# Substitutions in a nanobody against a Siphonobacter protein

The starting design is a 126-residue nanobody modelled against the strands and loops of a 4'-phosphopantetheinyl transferase domain-containing protein from Siphonobacter. All structures here are predicted, and every binding outcome is computed from them rather than measured.

Target sequence: MIDLVDLAQARRDSNWQRRGFLDKVFLPDEQQRIRTASDPDRMVWTLWSMKESVYKQHPAAGRAFVPLQIHCFELDRDSGLGRVSYQQSCLYTQTQHTHPYILTLASTVPVFDRARVLGLSESSYASQHAALRQAIRSEAALRYGDGAFVKDTDGAPYWQQTTTGLNIPLGISHHGHYGAFVLPTV

Starting nanobody: EVQLVESGGGVVQPGGSLRLSCAASGFTISKKVMYWYRQAAGIERELIASIFSSGDTFYVDSVKGRFTISRDNSENTMYLQMNSLRAEDTGLYYCARLKPLGYYDDGLALRSNFYWGQGTLVTVSS

This is the structural model for those sequences.
Amino acid sequence: MIDLVDLAQARRDSNWQRRGFLDKVFLPDEQQRIRTASDPDRMVWTLWSMKESVYKQHPAAGRAFVPLQIHCFELDRDSGLGRVSYQQSCLYTQTQHTHPYILTLASTVPVFDRARVLGLSESSYASQHAALRQAIRSEAALRYGDGAFVKDTDGAPYWQQTTTGLNIPLGISHHGHYGAFVLPTV
Amino acid sequence: EVQLVESGGGVVQPGGSLRLSCAASGFTISKKVMYWYRQAAGIERELIASIFSSGDTFYVDSVKGRFTISRDNSENTMYLQMNSLRAEDTGLYYCARLKPLGYYDDGLALRSNFYWGQGTLVTVSS
């Protein structure tokens, strides 16, 4: 799965420095990593996006998102490669930093497909969502042939190929003024 | 300058063994995540195994139990011990290291990007 954090939007929406927040979300070694980081704000959102992307990759029926049950135990700053423990499994993440956003991908192997990121200049969420879906539709049609968006009963997005009826799972994230998607290799 | 040089490929019968080496220069191998890939004719390169800076390892299912990734930090060299070789293991074997994440703009996202060696050929045939 994929998680994008618009850093300006995150700063408007969250005060992670308020008392008790770090203890509710991050394990002791994760908090130490935040405190010693050259940019603690980016480290908070890196670790958060690692937890979110891994949770989305490993869905379990009836499970709530509980950040303290997801342990980001390794992060290589040079490659952005992370290792995350969840439900007695090890999953892998890769986090890219840009000035306005961070992007985290999660995978069951320590390599990742190419993701695409768009700036979304539209003023409403609905218009931003439509622009993102149009970009995804264009790329999916080129890569997979003619098809359409579908969702399963849980709201998870797929590209359904017209000729075969095959459902290809998509990774999509939209936050603030940015959207991102990953089209997996089939 | 980052350089990766594979060696140890050759021709072997099914059930045989080979040990591949990857000599690294321009960086300290123990401080990076290192990878083995292989490429059969007409197929994209596929991941085989990884070794993390911690020494922990990852293997794809098709080689688990038959292949062992390791390193010798004093020689700055990574190895792939391949046992119980099969015809489908035939291909070019590459060692790889992840590049540092680059900055991008215009909405292009990063995918895993590597420094590659030149490869060493493994042929498994009777």
């Amino acid at each position: 799965m994929i998680d994008l954090v618009d850093l300006a939007q995150a700063r408007r929406d969250s005060n992670w420095q308020r008392r008790g927040f770090l203890d509710k979300v991050f394990l002791p070694d994760e908090q130490q990593r935040i405190r010693t980081a050259s940019d603690p704000d980016r480290m908070v959102w890196t670790l958060w996006s690692m937890k979110e992307s891994v949770y989305k990759q490993h869905p379990a029926a009836g499970r709530a998102f509980v950040p303290l049950q997801i342990h980001c135990f390794e992060l290589d700053r040079d490659s952005g490669l992370g290792r995350v423990s969840y439900q007695q499994s090890c999953l892998y993440t890769q986090t890219q930093h840009t000035h306005p956003y961070i992007l985290t991908l999660a995978s069951t192997v320590p390599v990742f497909d190419r993701a695409r990121v768009l700036g979304l200049s539209e003023s409403s969420y609905a218009s931003q969502h439509a622009a993102l879906r149009q970009a995804i539709r264009s790329e999916a049609a080129l890569r997979y042939g003619d098809g359409a968006f579908v969702k399963d009963t849980d709201g998870a997005p797929y590209w359904q190929q017209t000729t075969t009826g095959l459902n290809i799972p998509l990774g999509i994230s939209h936050h603030g003024h940015y959207g991102a998607f990953v089209l997996p290799t089939v | 300058e980052v350089q990766l040089v594979e060696s140890g490929g050759g021709v072997v019968q099914p059930g045989g063994s080979l040990r591949l080496s990857c000599a690294a220069s321009g960086f300290t191998i123990s401080k990076k995540v290192m990878y083995w890939y292989r490429q059969a004719a007409g197929i994209e390169r596929e991941l085989i195994a990884s070794i993390f800076s911690s020494g922990d390892t990852f293997y794809v299912d098709s080689v688990k139990g038959r292949f062992t990734i390791s390193r010798d930090n004093s020689e700055n060299t990574m190895y792939l011990q391949m046992n119980s070789l099969r015809a489908e293991d035939t291909g070019l074997y590459y060692c790889a290291r992840l590049k540092p994440l680059g900055y991008y703009d215009d909405g292009l996202a990063l995918r895993s990007n590597f420094y590659w060696g030149q490869g060493t050929l493994v042929t498994v045939s009777s």

Numbering is sequential along each chain, and residues are the nanobody's unless marked as the target's. In CDR1 and CDR2, Y35, F52 and F58 gather around target P110, while K32 and D56 form salt bridges with target D78 and R83, respectively. CDR3 stretches across target D78, Q96 and R116. Each variant is compared with the template, the best design so far.

## L101R and G107F

In CDR3, L101 rests on target S79 and Q94, and G107 grazes target V117. What do arginine and phenylalanine do in their places?

Predicted affinity falls, so the template stays. R101 adds a hydrogen bond to the target R77 backbone but leaves target Q94. F107 covers target Q94 to Q96, L103 and L105, while L110 loses target Q96. The new ring may displace useful packing.

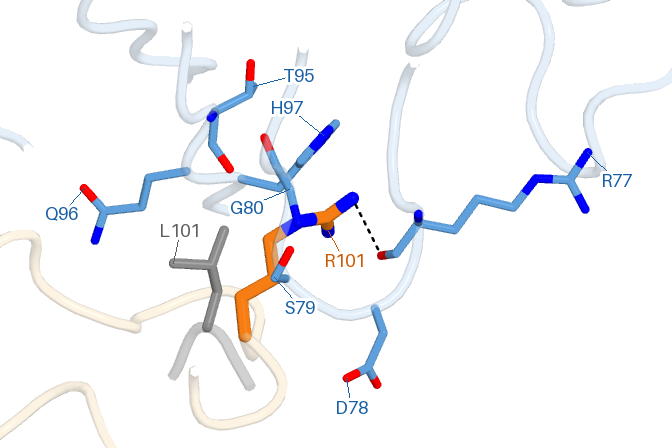
L101R near target R77, D78, S79 and G80, with the old side chain gray, the new one orange and target residues blue. Only one of the repeated predictions is pictured each time, with dashes for its possible hydrogen bonds; the description keeps to bonds found in a majority of the models.

## Y35W and S54W

Y35 hydrogen-bonds to the target P110 backbone, while S54 in CDR2 only brushes target E74 and R83. How do tryptophans compare?

Predicted binding is about the same, and neither is kept. W54 lies against target E74 and L81 to R83, but the Y35 hydrogen bond and D56 salt bridge disappear. Gains and losses plausibly cancel.

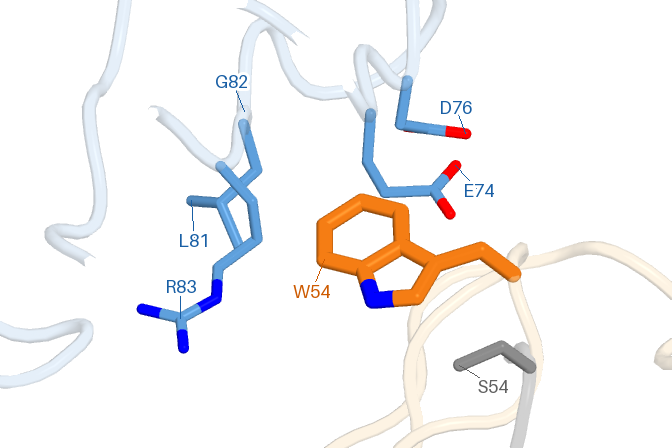
S54W beside target E74, L81, G82 and R83.

## S53Y

S53 in CDR2 makes faint contact with target E74. What happens with tyrosine there?

Predicted binding is essentially unchanged, so serine stays. Y53 hydrogen-bonds to target E74 and leans on target D76. These contacts do not explain the lack of improvement.

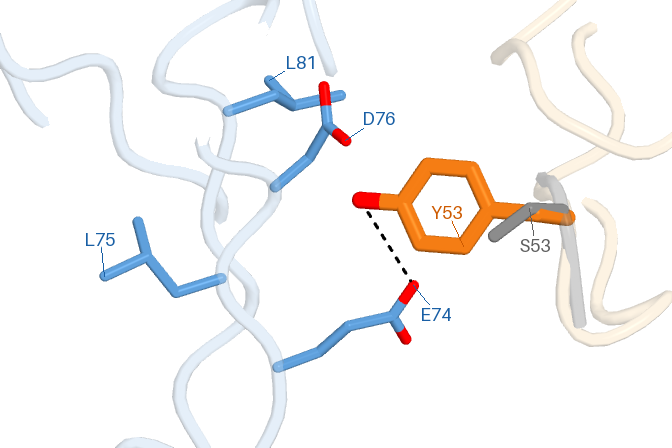
S53Y beside target E74 and D76.

## F52E and L108N

F52 nestles among target L81, R83, Y92 and P110, while L108 in CDR3 skims target A115 to V117. What if both become polar?

The calculation strongly disfavors the pair, which is dropped. It finds no reliable placement for the nanobody, so new contacts cannot be read. Putting a charge in the largely hydrophobic F52 site is the likelier cause, though neither substitution is isolated.

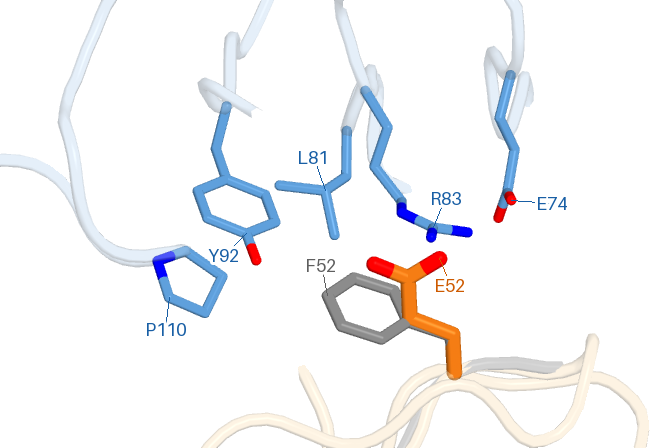
F52E, overlaid on the template's pose, among target L81, R83, Y92 and P110.

## L108Q and R111G

L108 has little contact, and R111, also in CDR3, lies against target R114. How do glutamine and glycine fare?

Predicted affinity rises, and this variant becomes the template. Neither new residue makes much contact, but A109 now meets target R114, and S112 pairs backbone to backbone with target F112. Relief of repulsion between the arginines is a reasonable explanation, although L108Q may contribute.

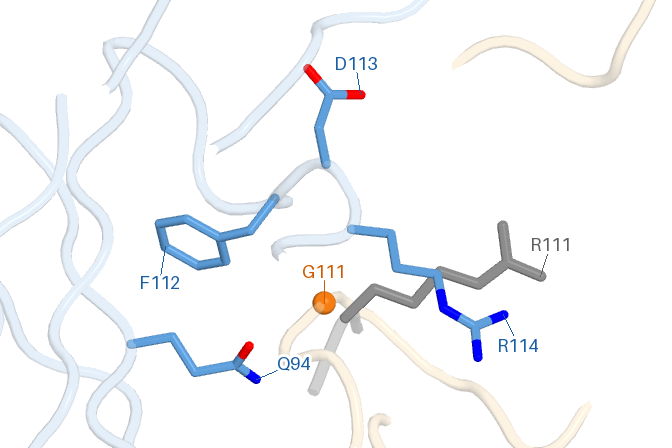
R111G near target F112, D113 and R114.

## D56W

D56 in CDR2 holds a salt bridge to target R83. What follows from exchanging its charge for an aromatic ring?

The calculation favors the substitution, and W56 joins the template. It lies against target R83 and hydrogen-bonds to target Y92. Elsewhere, S54 gains a hydrogen bond to target E74, and G107 pairs with the target V117 backbone. A broad ring against arginine, anchored by a hydrogen bond, probably offers more than the ion pair does.

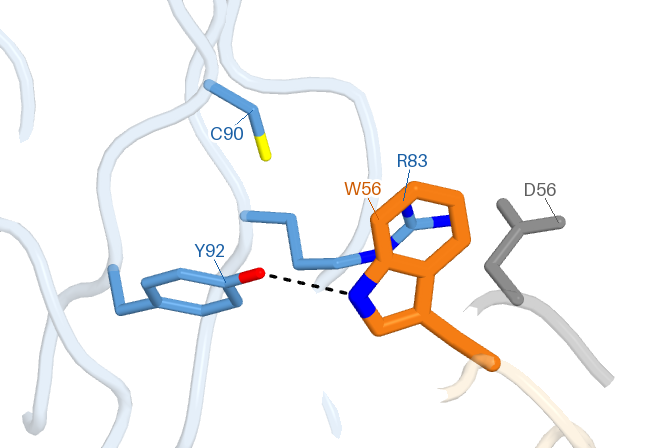
D56W beside target R83, C90 and Y92.

## W56D and Q108L

W56 engages target R83 and Y92, while Q108 lightly touches target A115 to V117. What does restoring both starting residues do?

Predicted binding is reduced, and the template stands. D56 recovers its salt bridge, but the bond to target Y92 is gone, and L108 finds no consistent partner. Given the effect of D56W alone, losing tryptophan is the likely cost.

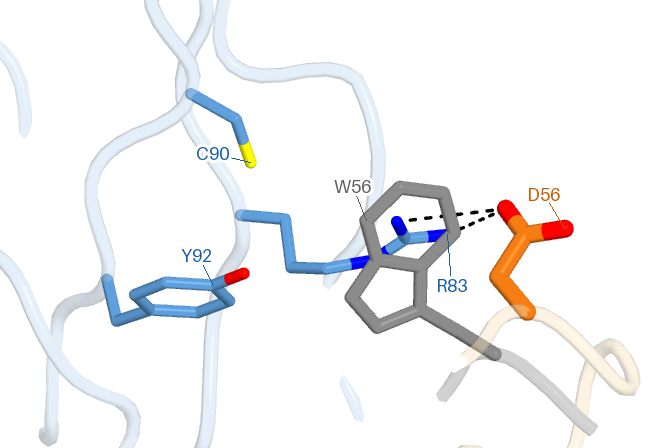
W56D beside target R83, C90 and Y92.

## S53D and S54N

In the template, S53 hydrogen-bonds to target D76, and S54 to target E74. How do aspartate and asparagine behave here?

Predicted affinity falls sharply, so both serines stay. No dependable bound arrangement emerges. D53 would face acidic side chains, which suggests repulsion, but N54 may share responsibility.

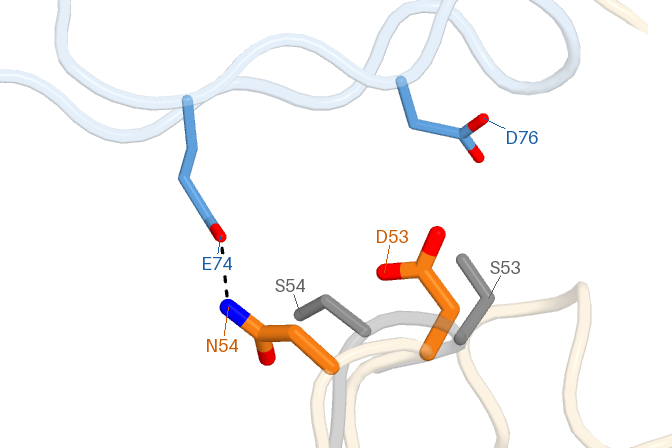
S53D and S54N with target E74 and D76.

## Y35H and F114H

Y35 contacts target P110 and V111, and F114 in CDR3 also rests on target V111. What is the effect of histidine at both positions?

This variant is strongly disfavored by the calculation and set aside. H35 hardly reaches target P110, H114 has no stable contact, and CDR3 loses hydrogen bonds to target Q96 and V117. Smaller, more polar rings seem to cover this hydrophobic loop poorly.

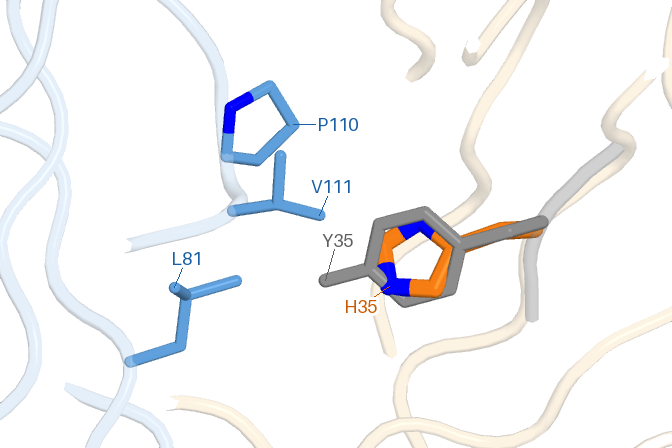
Y35H near target L81, P110 and V111.

## W56E and G102F

W56 spans target R83 and Y92, and the backbone of G102 in CDR3 hydrogen-bonds to target Q96. What do glutamate and phenylalanine bring?

Predicted binding is greatly reduced, and neither is retained. E56 forms a salt bridge with target R83 but lacks the bond to target Y92. F102 loses the backbone bond without settling on the target. Both may hurt, since glycine allows loop shapes that bulkier residues resist.

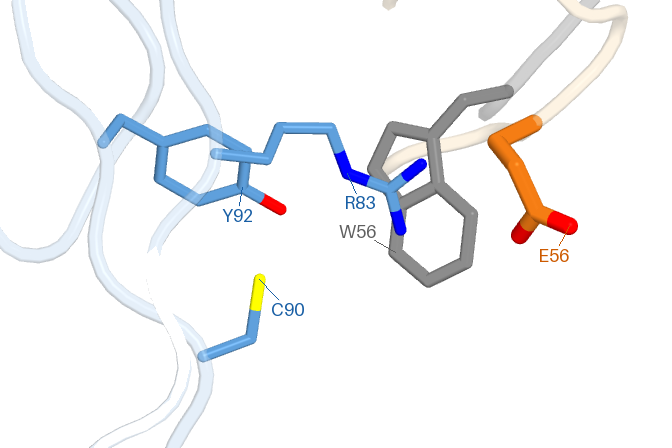
W56E beside target R83, C90 and Y92.

## S53D and L98Y

S53 bonds to target D76, while L98 in CDR3 sits against target L81. Where do aspartate and tyrosine lead?

Predicted affinity drops steeply, leaving the template in place. Y98 adds a hydrogen bond to target Q94, but D53 lies close to the negative charges of target E74 and D76. F52 also loses target L81, and G102 its bond to target Q96. Repulsion fits both variants containing D53, though crowding by Y98 may add to it.

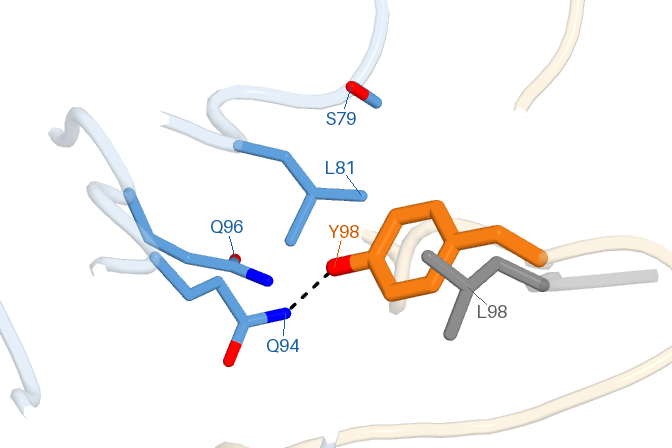
L98Y among target S79, L81, Q94 and Q96.

## F52W and W56D

F52 and W56 both touch target R83 and Y92. What happens when the first grows and the second reverts to aspartate?

The calculation disfavors the pair by a wide margin, and it is discarded. W52 keeps the phenylalanine's partners and adds target G82. D56 regains its salt bridge but sits near acidic target E74, which loses its bond from S54. The larger ring may disturb CDR2, compounding the loss of W56.

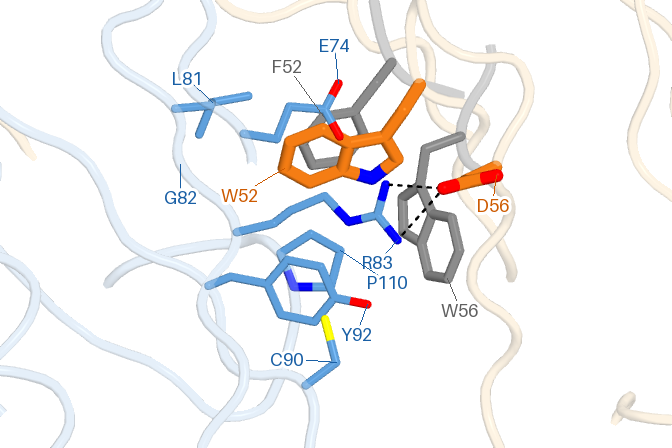
F52W and W56D near target E74, L81, R83, Y92 and P110.

## D105S and L110G

In CDR3, D105 has no regular partner, while L110 rests on target Q96 and pairs with the target A115 backbone. How do smaller residues compare?

Predicted binding is improved, and both enter the template. S105 still lacks a partner, but the G110 backbone hydrogen-bonds to target Q96. Y104 and Q108 now reach target R114, and the D106 backbone bonds to target R116, although F114 leaves target V111. The loop apparently settles differently, and neither substitution can be credited alone.

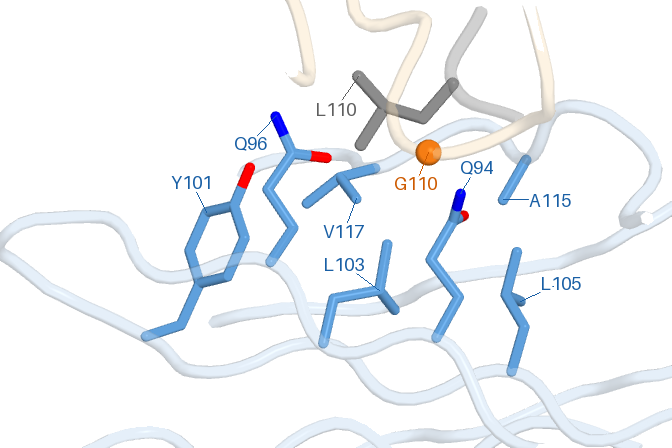
L110G near target Q94, Q96, A115 and V117.

## K32R and F58L

K32 forms a salt bridge with target D78, and F58 covers target Y92, V109 and P110. What do arginine and leucine do here?

Predicted affinity falls a long way, so the template is kept. No trustworthy binding position is found. Because arginine preserves the charge, losing the aromatic surface is the more plausible cause, but that remains uncertain.

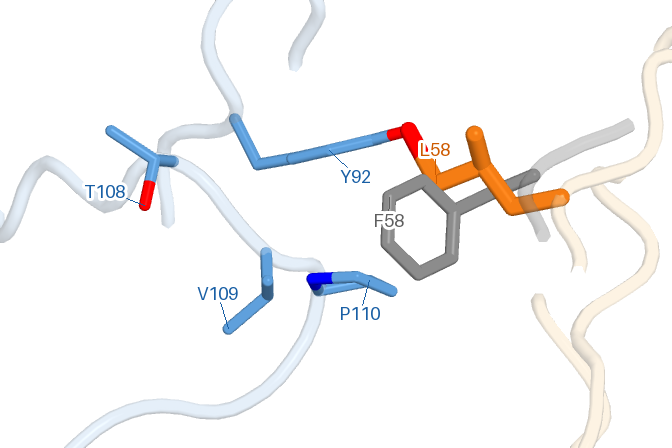
F58L with target Y92, V109 and P110.

## K32T and L98Y

With K32 paired to target D78 and L98 against target L81, how do threonine and tyrosine fare?

Predicted binding is reduced, and neither is adopted. T32 loses the salt bridge and merely brushes target D76. Y98 reaches target S79 and Q94, but F52 loses target L81 and G102 loses target Q96. Both variants containing Y98 show those last losses, suggesting that it displaces its neighbors.

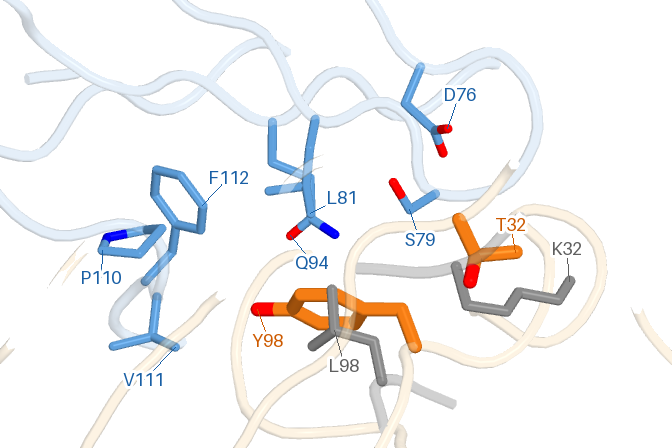
L98Y and K32T near target D76, S79, L81 and Q94.

## The resulting design and what the target wants

The best design carries D56W, D105S, L108Q, L110G and R111G, and the calculation strongly favors it over the start, with a confidently predicted interface.

Final nanobody: EVQLVESGGGVVQPGGSLRLSCAASGFTISKKVMYWYRQAAGIERELIASIFSSGWTFYVDSVKGRFTISRDNSENTMYLQMNSLRAEDTGLYYCARLKPLGYYSDGQAGGSNFYWGQGTLVTVSS

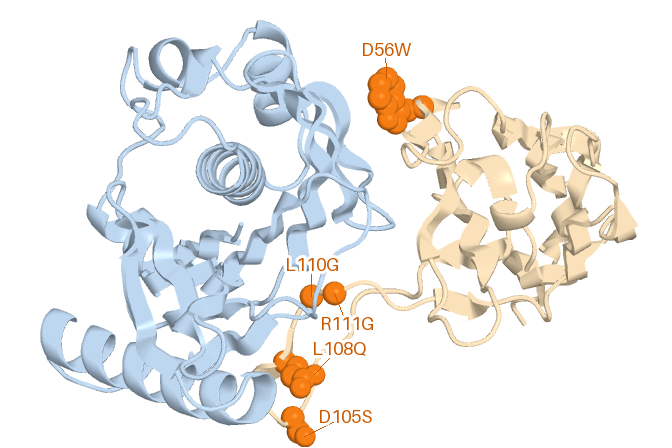
The whole final complex, with the target pale blue, the nanobody pale orange and side chains that differ from the start as orange spheres.

The predictions favor aromatic Y35, F52 and F58 around target P110, with tryptophan at position 56 against target R83 and Y92. W56 is the only gain traced to a single substitution. At the target's acidic E74, D76 and D78, they favor keeping neutral hydrogen-bond donors at positions 53 and 54 and lysine at 32.

In CDR3, they favor leucine at 98, glutamine at 108 and glycines at 102, 110 and 111, in a loop whose backbone hydrogen-bonds to target Q94, Q96 and A115 to V117.

The paired substitutions suggest avoiding acidic residues at 52 and 53, a positive charge at 111 beside target R114, extra bulk at 52, 98 or 102, and smaller replacements for the aromatic rings. Added contacts alone do not reliably raise predicted affinity.